# Fitting a minibinder to a Vibrio UPF0231 protein

The binder covered a patch of β-strands, with helices and loops alongside, on the Vibrio UPF0231 protein DLR70_12980. This surface mixed nonpolar and polar side chains with negatively charged glutamates.

Target sequence: MEFEFIKNTLLGEYAVRCNMEHQIVGRWLQEEIGQDLDKLNQVLVLIDKAEQSPAQEFLWTGREISLLVQGDEITVQDNALAYESEHELETDFALYDSESIAACGREDFVALLTQWQSFIQNQGRL

Starting minibinder, 64 residues: SEVLRLRLQILEEEGKVRGAQAEYEAILREEGDPNSPRARQVKIAINMSKYRVRRLKERLREAQ

Predicted structure:
């Protein structure tokens, strides 16, 4: 997973861009976490619990984007996608794209979060 | 073997989908609101589990 952090100096806003396969992950970090480091730490604790209890699933429900953590895998999903699956729209080749759902490994996701924390704490300096 | 491990994981994950679908149906019987907080959380979990089944099946195809 590749990512880039951006500070918009005109608006004082922070943005996250991820590679094509992980676009929803960057959006989740930017919109559901943002600069709320207490939320970020809650997610890190959840990931640590999932590593120690690999048979158990841990759901983190965001306002618009949610996580499912099991073992060493994090799945990130736009909540709106769940309503479409109620109608069994998943039979089409194009139903799952990286703007709506993605998965990544624990190690990559933790690296993303810890580097985001450093970026915010350094006021957008890399 | 990798193939046998993946087949077992798919069966387990498919069981989770069916269990969560039954939980959703029970919530609808109790509350009658498909958009309640409980119902929404279960819908999110169902779709994530279905996605995991799809990914496991893709890994299985690659291992065969």
């Amino acid at each position: 997973m590749e990512f880039e952090f951006i500070k918009n100096t005109l608006l004082g806003e922070y943005a996250v861009r991820c590679n094509m396969e992980h676009q929803i992950v960057g959006r989740w970090l930017q919109e559901e976490i943002g600069q709320d480091l207490d939320k970020l730490n809650q997610v890190l604790v959840l990931i640590d619990k999932a590593e120690q209890s690999p048979a158990q699933e841990f759901l983190w429900t965001g306002r618009e984007i949610s996580l499912l953590v099991q073992g060493d895998e994090i799945t990130v999903q736009d909540n709106a996608l769940a309503y479409e699956s109620e109608h069994e729209l998943e039979t089409d080749f194009a139903l799952y794209d990286s703007e709506s759902i993605a998965a990544c490994g624990r190690e990559d996701f933790v690296a993303l979060l810890t580097q985001w924390q450093s970026f915010i704490q350094n006021q957008g300096r890399l | 073997s990798e193939v046998l491990r993946l087949r077992l994981q798919i069966l387990e994950e498919e069981g989770k989908v069916r269990g969560a679908q039954a939980e959703y149906e029970a919530i609808l019987r109790e509350e009658g609101d498909p958009n309640s907080p409980r119902a929404r959380q279960v819908k999110i979990a169902i779709n994530m589990s279905k996605y995991r089944v799809r990914r496991l099946k893709e890994r299985l195809r690659e291992a065969q």

All structures and binding outcomes here came from computational predictions, not measurements.

The binder's second helix made most of the contacts. Its M48 and Y51 lay against the target's strands, N47 hydrogen-bonded to target Q77, and R52, R55 and R59 paired with target E73. Each new design added substitutions to the best one so far, called the reference.

## 1. M48Q+R55D

The M48Q+R55D variant was predicted to bind less well than the starting reference. Binder M48 had packed against target S66, L67, L68 and Q77, and binder R55 had paired with target E73. The variant could not be placed reliably, but added polarity beside the leucines and a reversed charge near the glutamate were both plausible costs.

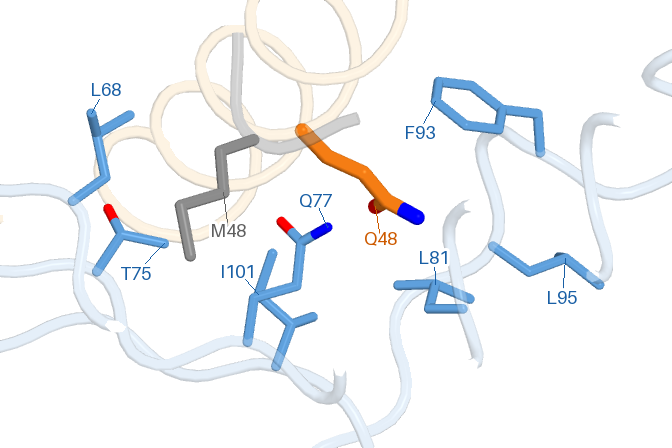
M48Q, with the old side chain in gray, the new one in orange, and target residues including L68, T75 and Q77 in blue. The close-ups each come from a single predicted structure, whose polar contacts are dashed; the text goes by what most predictions agree on, which may be fewer bonds.

## 2. K43V+N47Q

With K43V+N47Q, predicted engagement of the target waned. Binder K43 had formed a salt bridge with target E86, which valine cannot do, and the longer glutamine may have suited the hydrogen bond to target Q77 less well. No dependable structure emerged to test either idea.

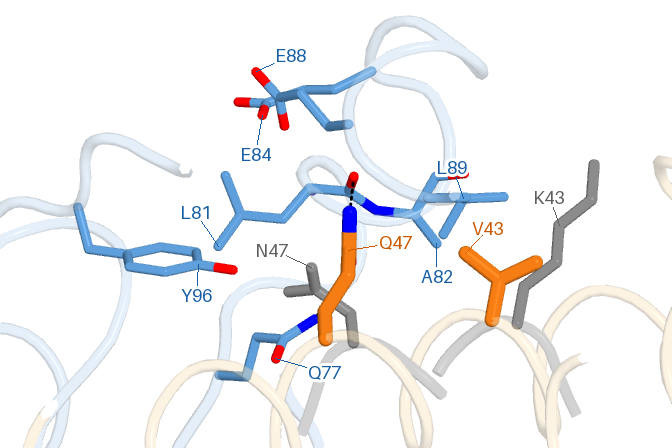
N47Q and K43V, with target Q77, L81 and A82.

## 3. R40W+M48L

The binder with R40W+M48L underperformed the reference in the predictions. Binder R40 had rested on target Y83, and binder M48 on the strands. The new binding arrangement was uncertain, so a poor fit of bulky tryptophan or branched leucine remained a guess.

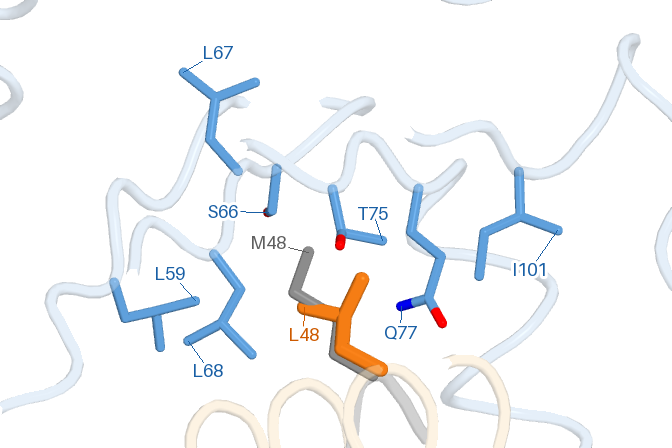
M48L, with target S66, L67, L68 and Q77.

## 4. M48E+K50R

Taking on M48E+K50R brought a predicted loss of binding. Binder K50 had only grazed target S85, E90 and Y96, and arginine preserved its charge. Glutamate seemed the likelier problem, since burying a charge beside target L68 should be costly, although the complex was too uncertain to show this.

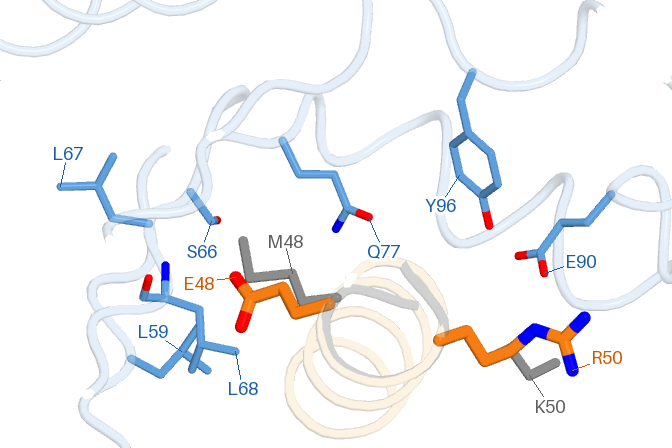
M48E and K50R overlaid on the reference pose, with target L68, Q77, E90 and Y96.

## 5. Y24H+Y51N

Once Y24H+Y51N was made, the binder was expected to grip more loosely than the reference. Binder Y24 had scarcely reached target E86, whereas binder Y51 had lain across target T75, Y96, I101 and A102. Losing that broad aromatic contact probably mattered more, though the variant had no trustworthy placement.

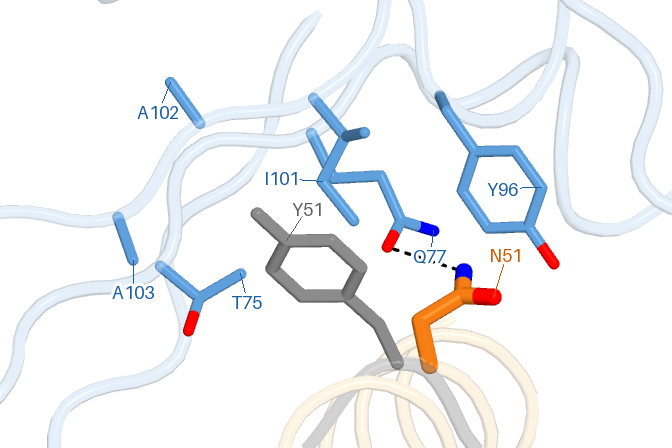
Y51N, with target T75, Y96, I101 and A102.

## 6. M48T+R52Y

The computed affinity with M48T+R52Y trailed that of the reference. Threonine offered less reach toward the strands than methionine, and tyrosine could not reproduce the salt bridge from binder R52 to target E73. Either might have contributed, but the new contacts were unresolved.

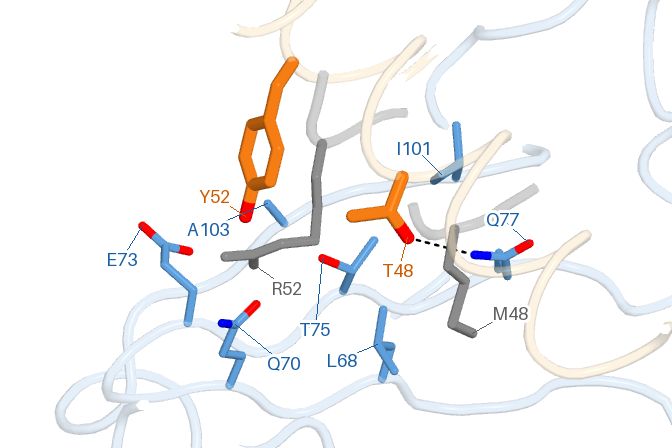
M48T and R52Y, with target L68, Q70, E73 and T75.

## 7. N47E+R52N

For N47E+R52N, predicted binding fell below that of the reference, still the starting design. Binder N47 had hydrogen-bonded to target Q77, and binder R52 had engaged target Q70 and E73. No convincing complex emerged, but adding a negative charge while removing a positive one may have suited this acidic surface poorly.

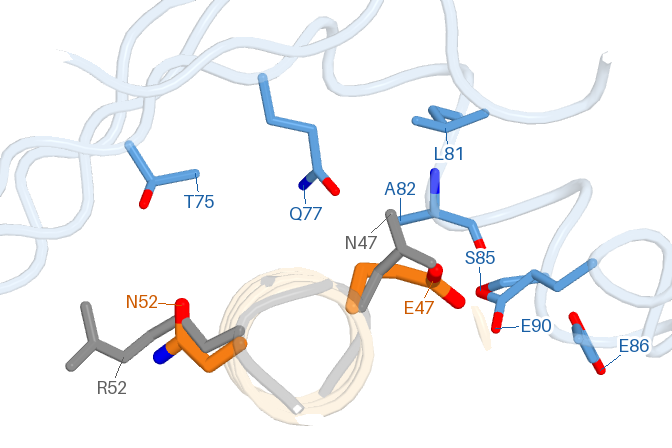
R52N and N47E overlaid on the reference pose, with target T75, Q77, A82 and E86.

## 8. K16R+N47S

With K16R+N47S, modelled engagement intensified greatly. Binder R16 kept lysine's packing and salt bridge with target E57 and added a hydrogen bond to the backbone of target A55. The smaller binder S47 still hydrogen-bonded to target Q77 and touched A82, while shedding asparagine's other packing.

Elsewhere, binder S49 gained a hydrogen bond to target E57, and binder I44 lost its backbone bond to target Q77. The helix may have settled more comfortably, though neither substitution was tested alone. This design became the reference.

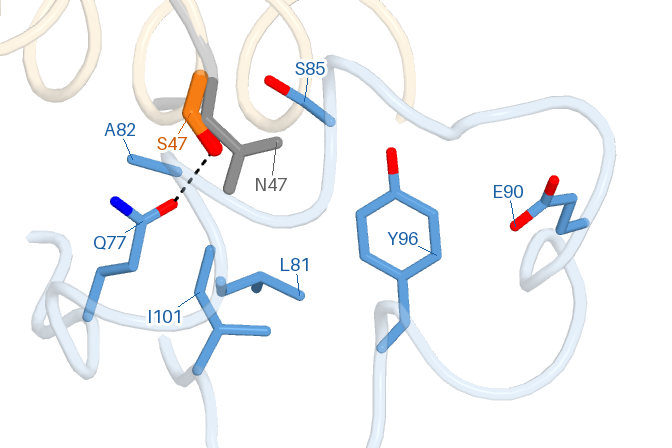
N47S, with target Q77, A82 and S85.

## 9. I44Q+M48Y

The binder with I44Q+M48Y was predicted to underperform the new reference by a wide margin. Binder I44 had packed against target N79 and A82, and binder M48 against the strands. Both replacements brought polar groups to these packing sites, a possible penalty that the uncertain structure could not confirm.

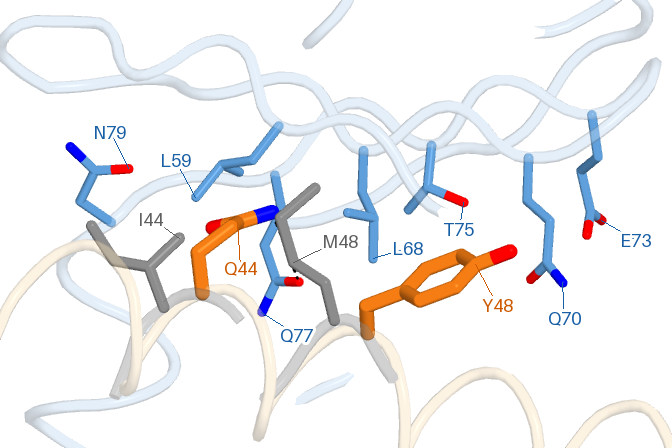
I44Q and M48Y, with target L59, L68, Q77 and N79.

## 10. R40K+R55D

Adopting R40K+R55D led to a loss of computed binding. Binder K40 rested on target Y83 as arginine had. Binder D55, however, gave up contact with target A103 and replaced the salt bridge to target E73 with a close approach of like charges, the more likely cause.

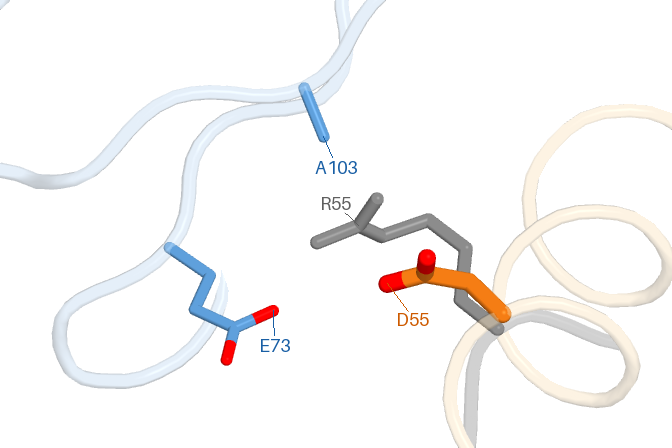
R55D, with target E73 and A103.

## 11. R16K+Q41K

After R16K+Q41K, the predicted grip was looser than the reference's. Binder K41 preserved glutamine's contact with target L59. Binder K16 still paired with target E57 but exchanged the hydrogen bond to target A55 for one to Q70, and binder S49 lost its bond to target E57. Those changes suggested a role for arginine without isolating it.

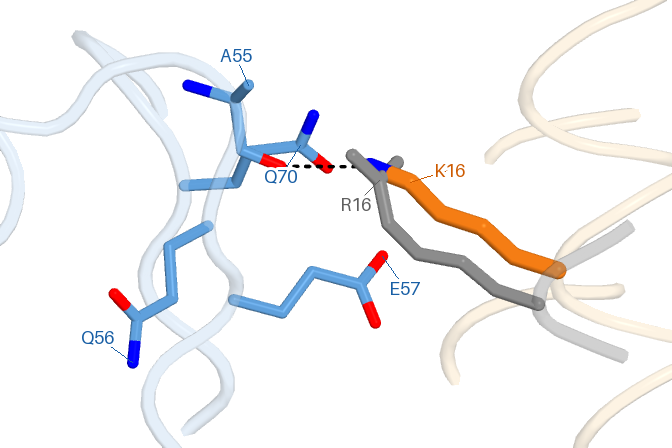
R16K, with target A55, E57 and Q70.

## 12. M48F+R52F

The predicted affinity with M48F+R52F exceeded that of the reference. Binder F48 kept methionine's contacts and also reached target L59. Binder F52 traded arginine's polar links to target Q70 and E73 for packing against L68 and T75.

Together the rings appeared to cover the nonpolar part of the strands well enough to offset losses elsewhere, including the bond from binder R16 to target A55. Both were carried forward in the new reference.

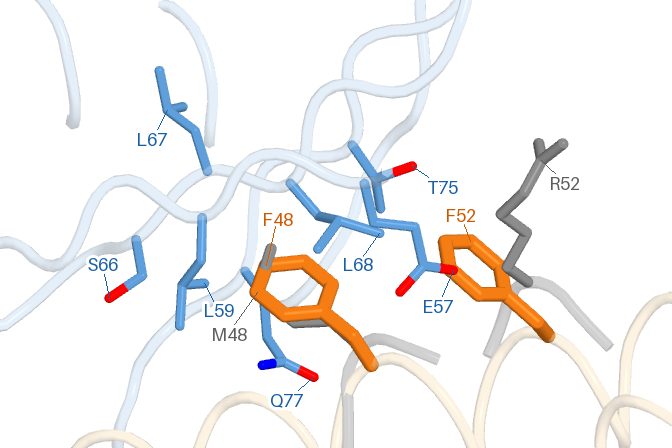
M48F and R52F, with target L59, L68, T75 and Q77.

## 13. S47E+F48Y

The S47E+F48Y variant showed a large loss in predicted binding. Binder S47 had fitted beside target Q77 and A82, and binder F48 had covered the strand leucines. With no reliable complex to inspect, both a long acidic side chain in serine's place and a hydroxyl on the ring were suspects.

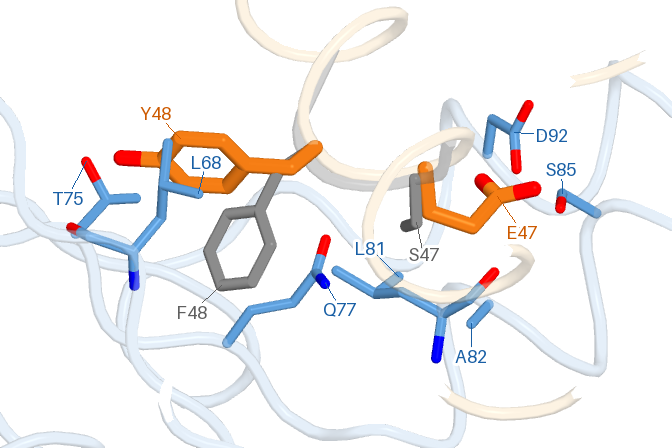
F48Y and S47E overlaid on the reference pose, with target L68, T75, Q77 and A82.

## 14. R40A+F48I

With R40A+F48I, computed engagement waned sharply. In this reference, binder R40 only brushed target Y83, while binder F48 spread across the strands. Isoleucine probably could not replace the ring's flat surface, although the variant's position on the target remained unsettled.

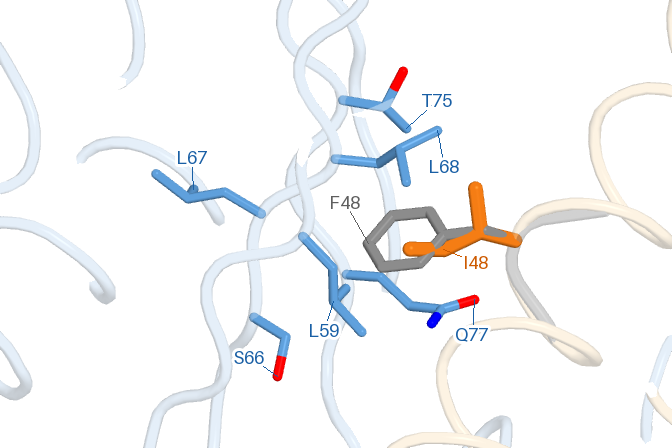
F48I overlaid on the reference pose, with target L59, L68, T75 and Q77.

## 15. S47H+R54F

The binder with S47H+R54F fell far short of the reference in predicted binding. Binder H47 kept the hydrogen bond to target Q77, added one to Y96, and extended its packing to residues including target L81 and F93. Binder position 54 switched from target Y96 to F93, and binder Q41 lost contact with target L59. These mostly richer contacts did not explain the drop.

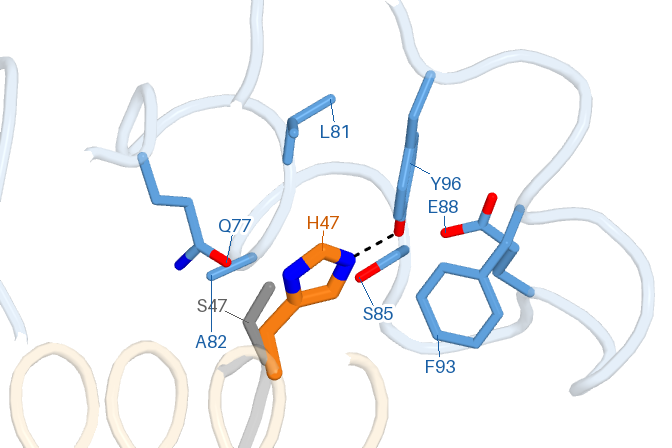
S47H, with target Q77, L81, F93 and Y96.

## 16. I44R+F48Y

Taking on I44R+F48Y produced a steep predicted loss of binding. A long, charged side chain replaced binder I44, which had touched target N79, and the new contacts could not be established. Every design with tyrosine at binder position 48 had fared much worse, hinting at an unwelcome hydroxyl, but each also carried another substitution.

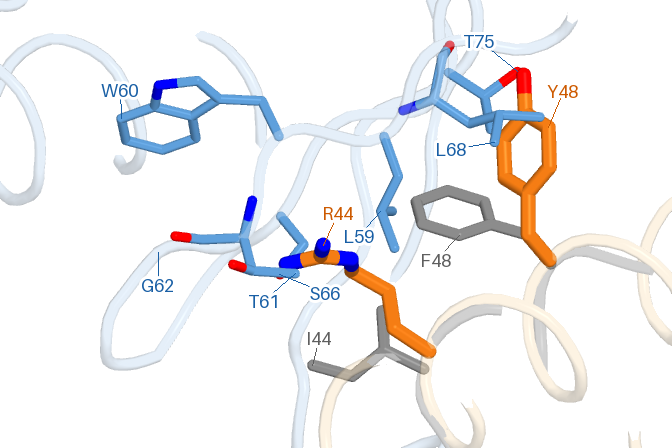
F48Y and I44R overlaid on the reference pose, with target L59, T61, S66 and L68.

## 17. A45R+R54F

Once A45R+R54F was made, the binder was predicted to grip more tightly than the reference. Binder A45 had hardly met target L59, but arginine packed against it and formed a salt bridge with target E57. Binder F54 kept the contact with target Y96 and added F93, joining aromatic neighbours.

Either change could have helped, and both entered the reference. Since R54F was compatible with a gain here, S47H became the likelier cause of the drop in design 15.

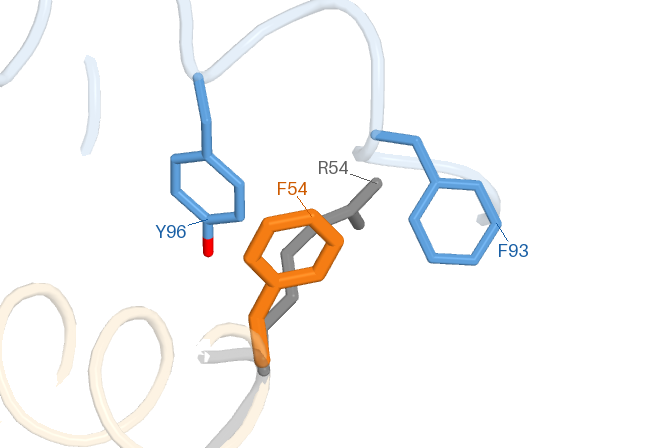
R54F, with target F93 and Y96.

## 18. L8A+N35Q

The modelled affinity with L8A+N35Q roughly equalled that of the reference. Binder positions 8, in the first helix, and 35, in a loop, had no persistent target contact before or after, which probably explained the tie despite some contact shifts elsewhere. Neither substitution was kept.

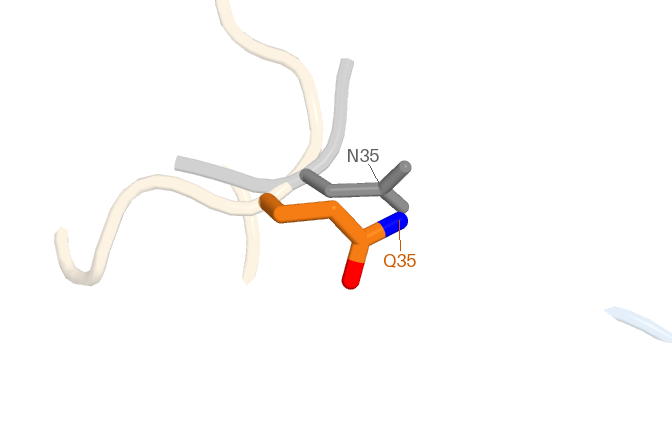
N35Q, with no target residue close enough to draw.

## What the predictions favored

Design 17 was the best overall, with far better predicted binding than the start and a confidently modelled interface. It carried K16R+A45R+N47S+M48F+R52F+R54F.

Final sequence: SEVLRLRLQILEEEGRVRGAQAEYEAILREEGDPNSPRARQVKIRISFSKYFVFRLKERLREAQ

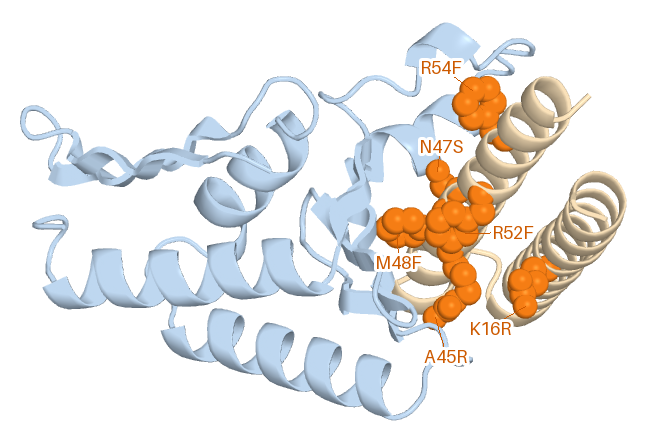
The final complex, with the target in pale blue, the binder in pale orange, and side chains that differ from the start as orange spheres.

The predictions favored an aromatic face on the binder's second helix: F48 and F52 over target L68 and T75, Y51 against target T75, Y96 and I101, and F54 beside target F93 and Y96. Next to these rings, they favored a small serine at binder position 47, hydrogen-bonded to target Q77, and retained the nonpolar binder I44 against target N79.

Around that core, positive binder side chains met the target's glutamates: K43 with E86, R45 with E57, and R55 with E73. Binder R16 arrived with a large gain but was not among the final contacts.

Because substitutions came in pairs, individual preferences remained inferences. With that caution, the predictions argued against acidic residues at binder positions 47, 48 and 55, larger side chains at 47, polar or branched aliphatic replacements at 48 (even tyrosine), polar replacements at 44, and removing the ring at 51.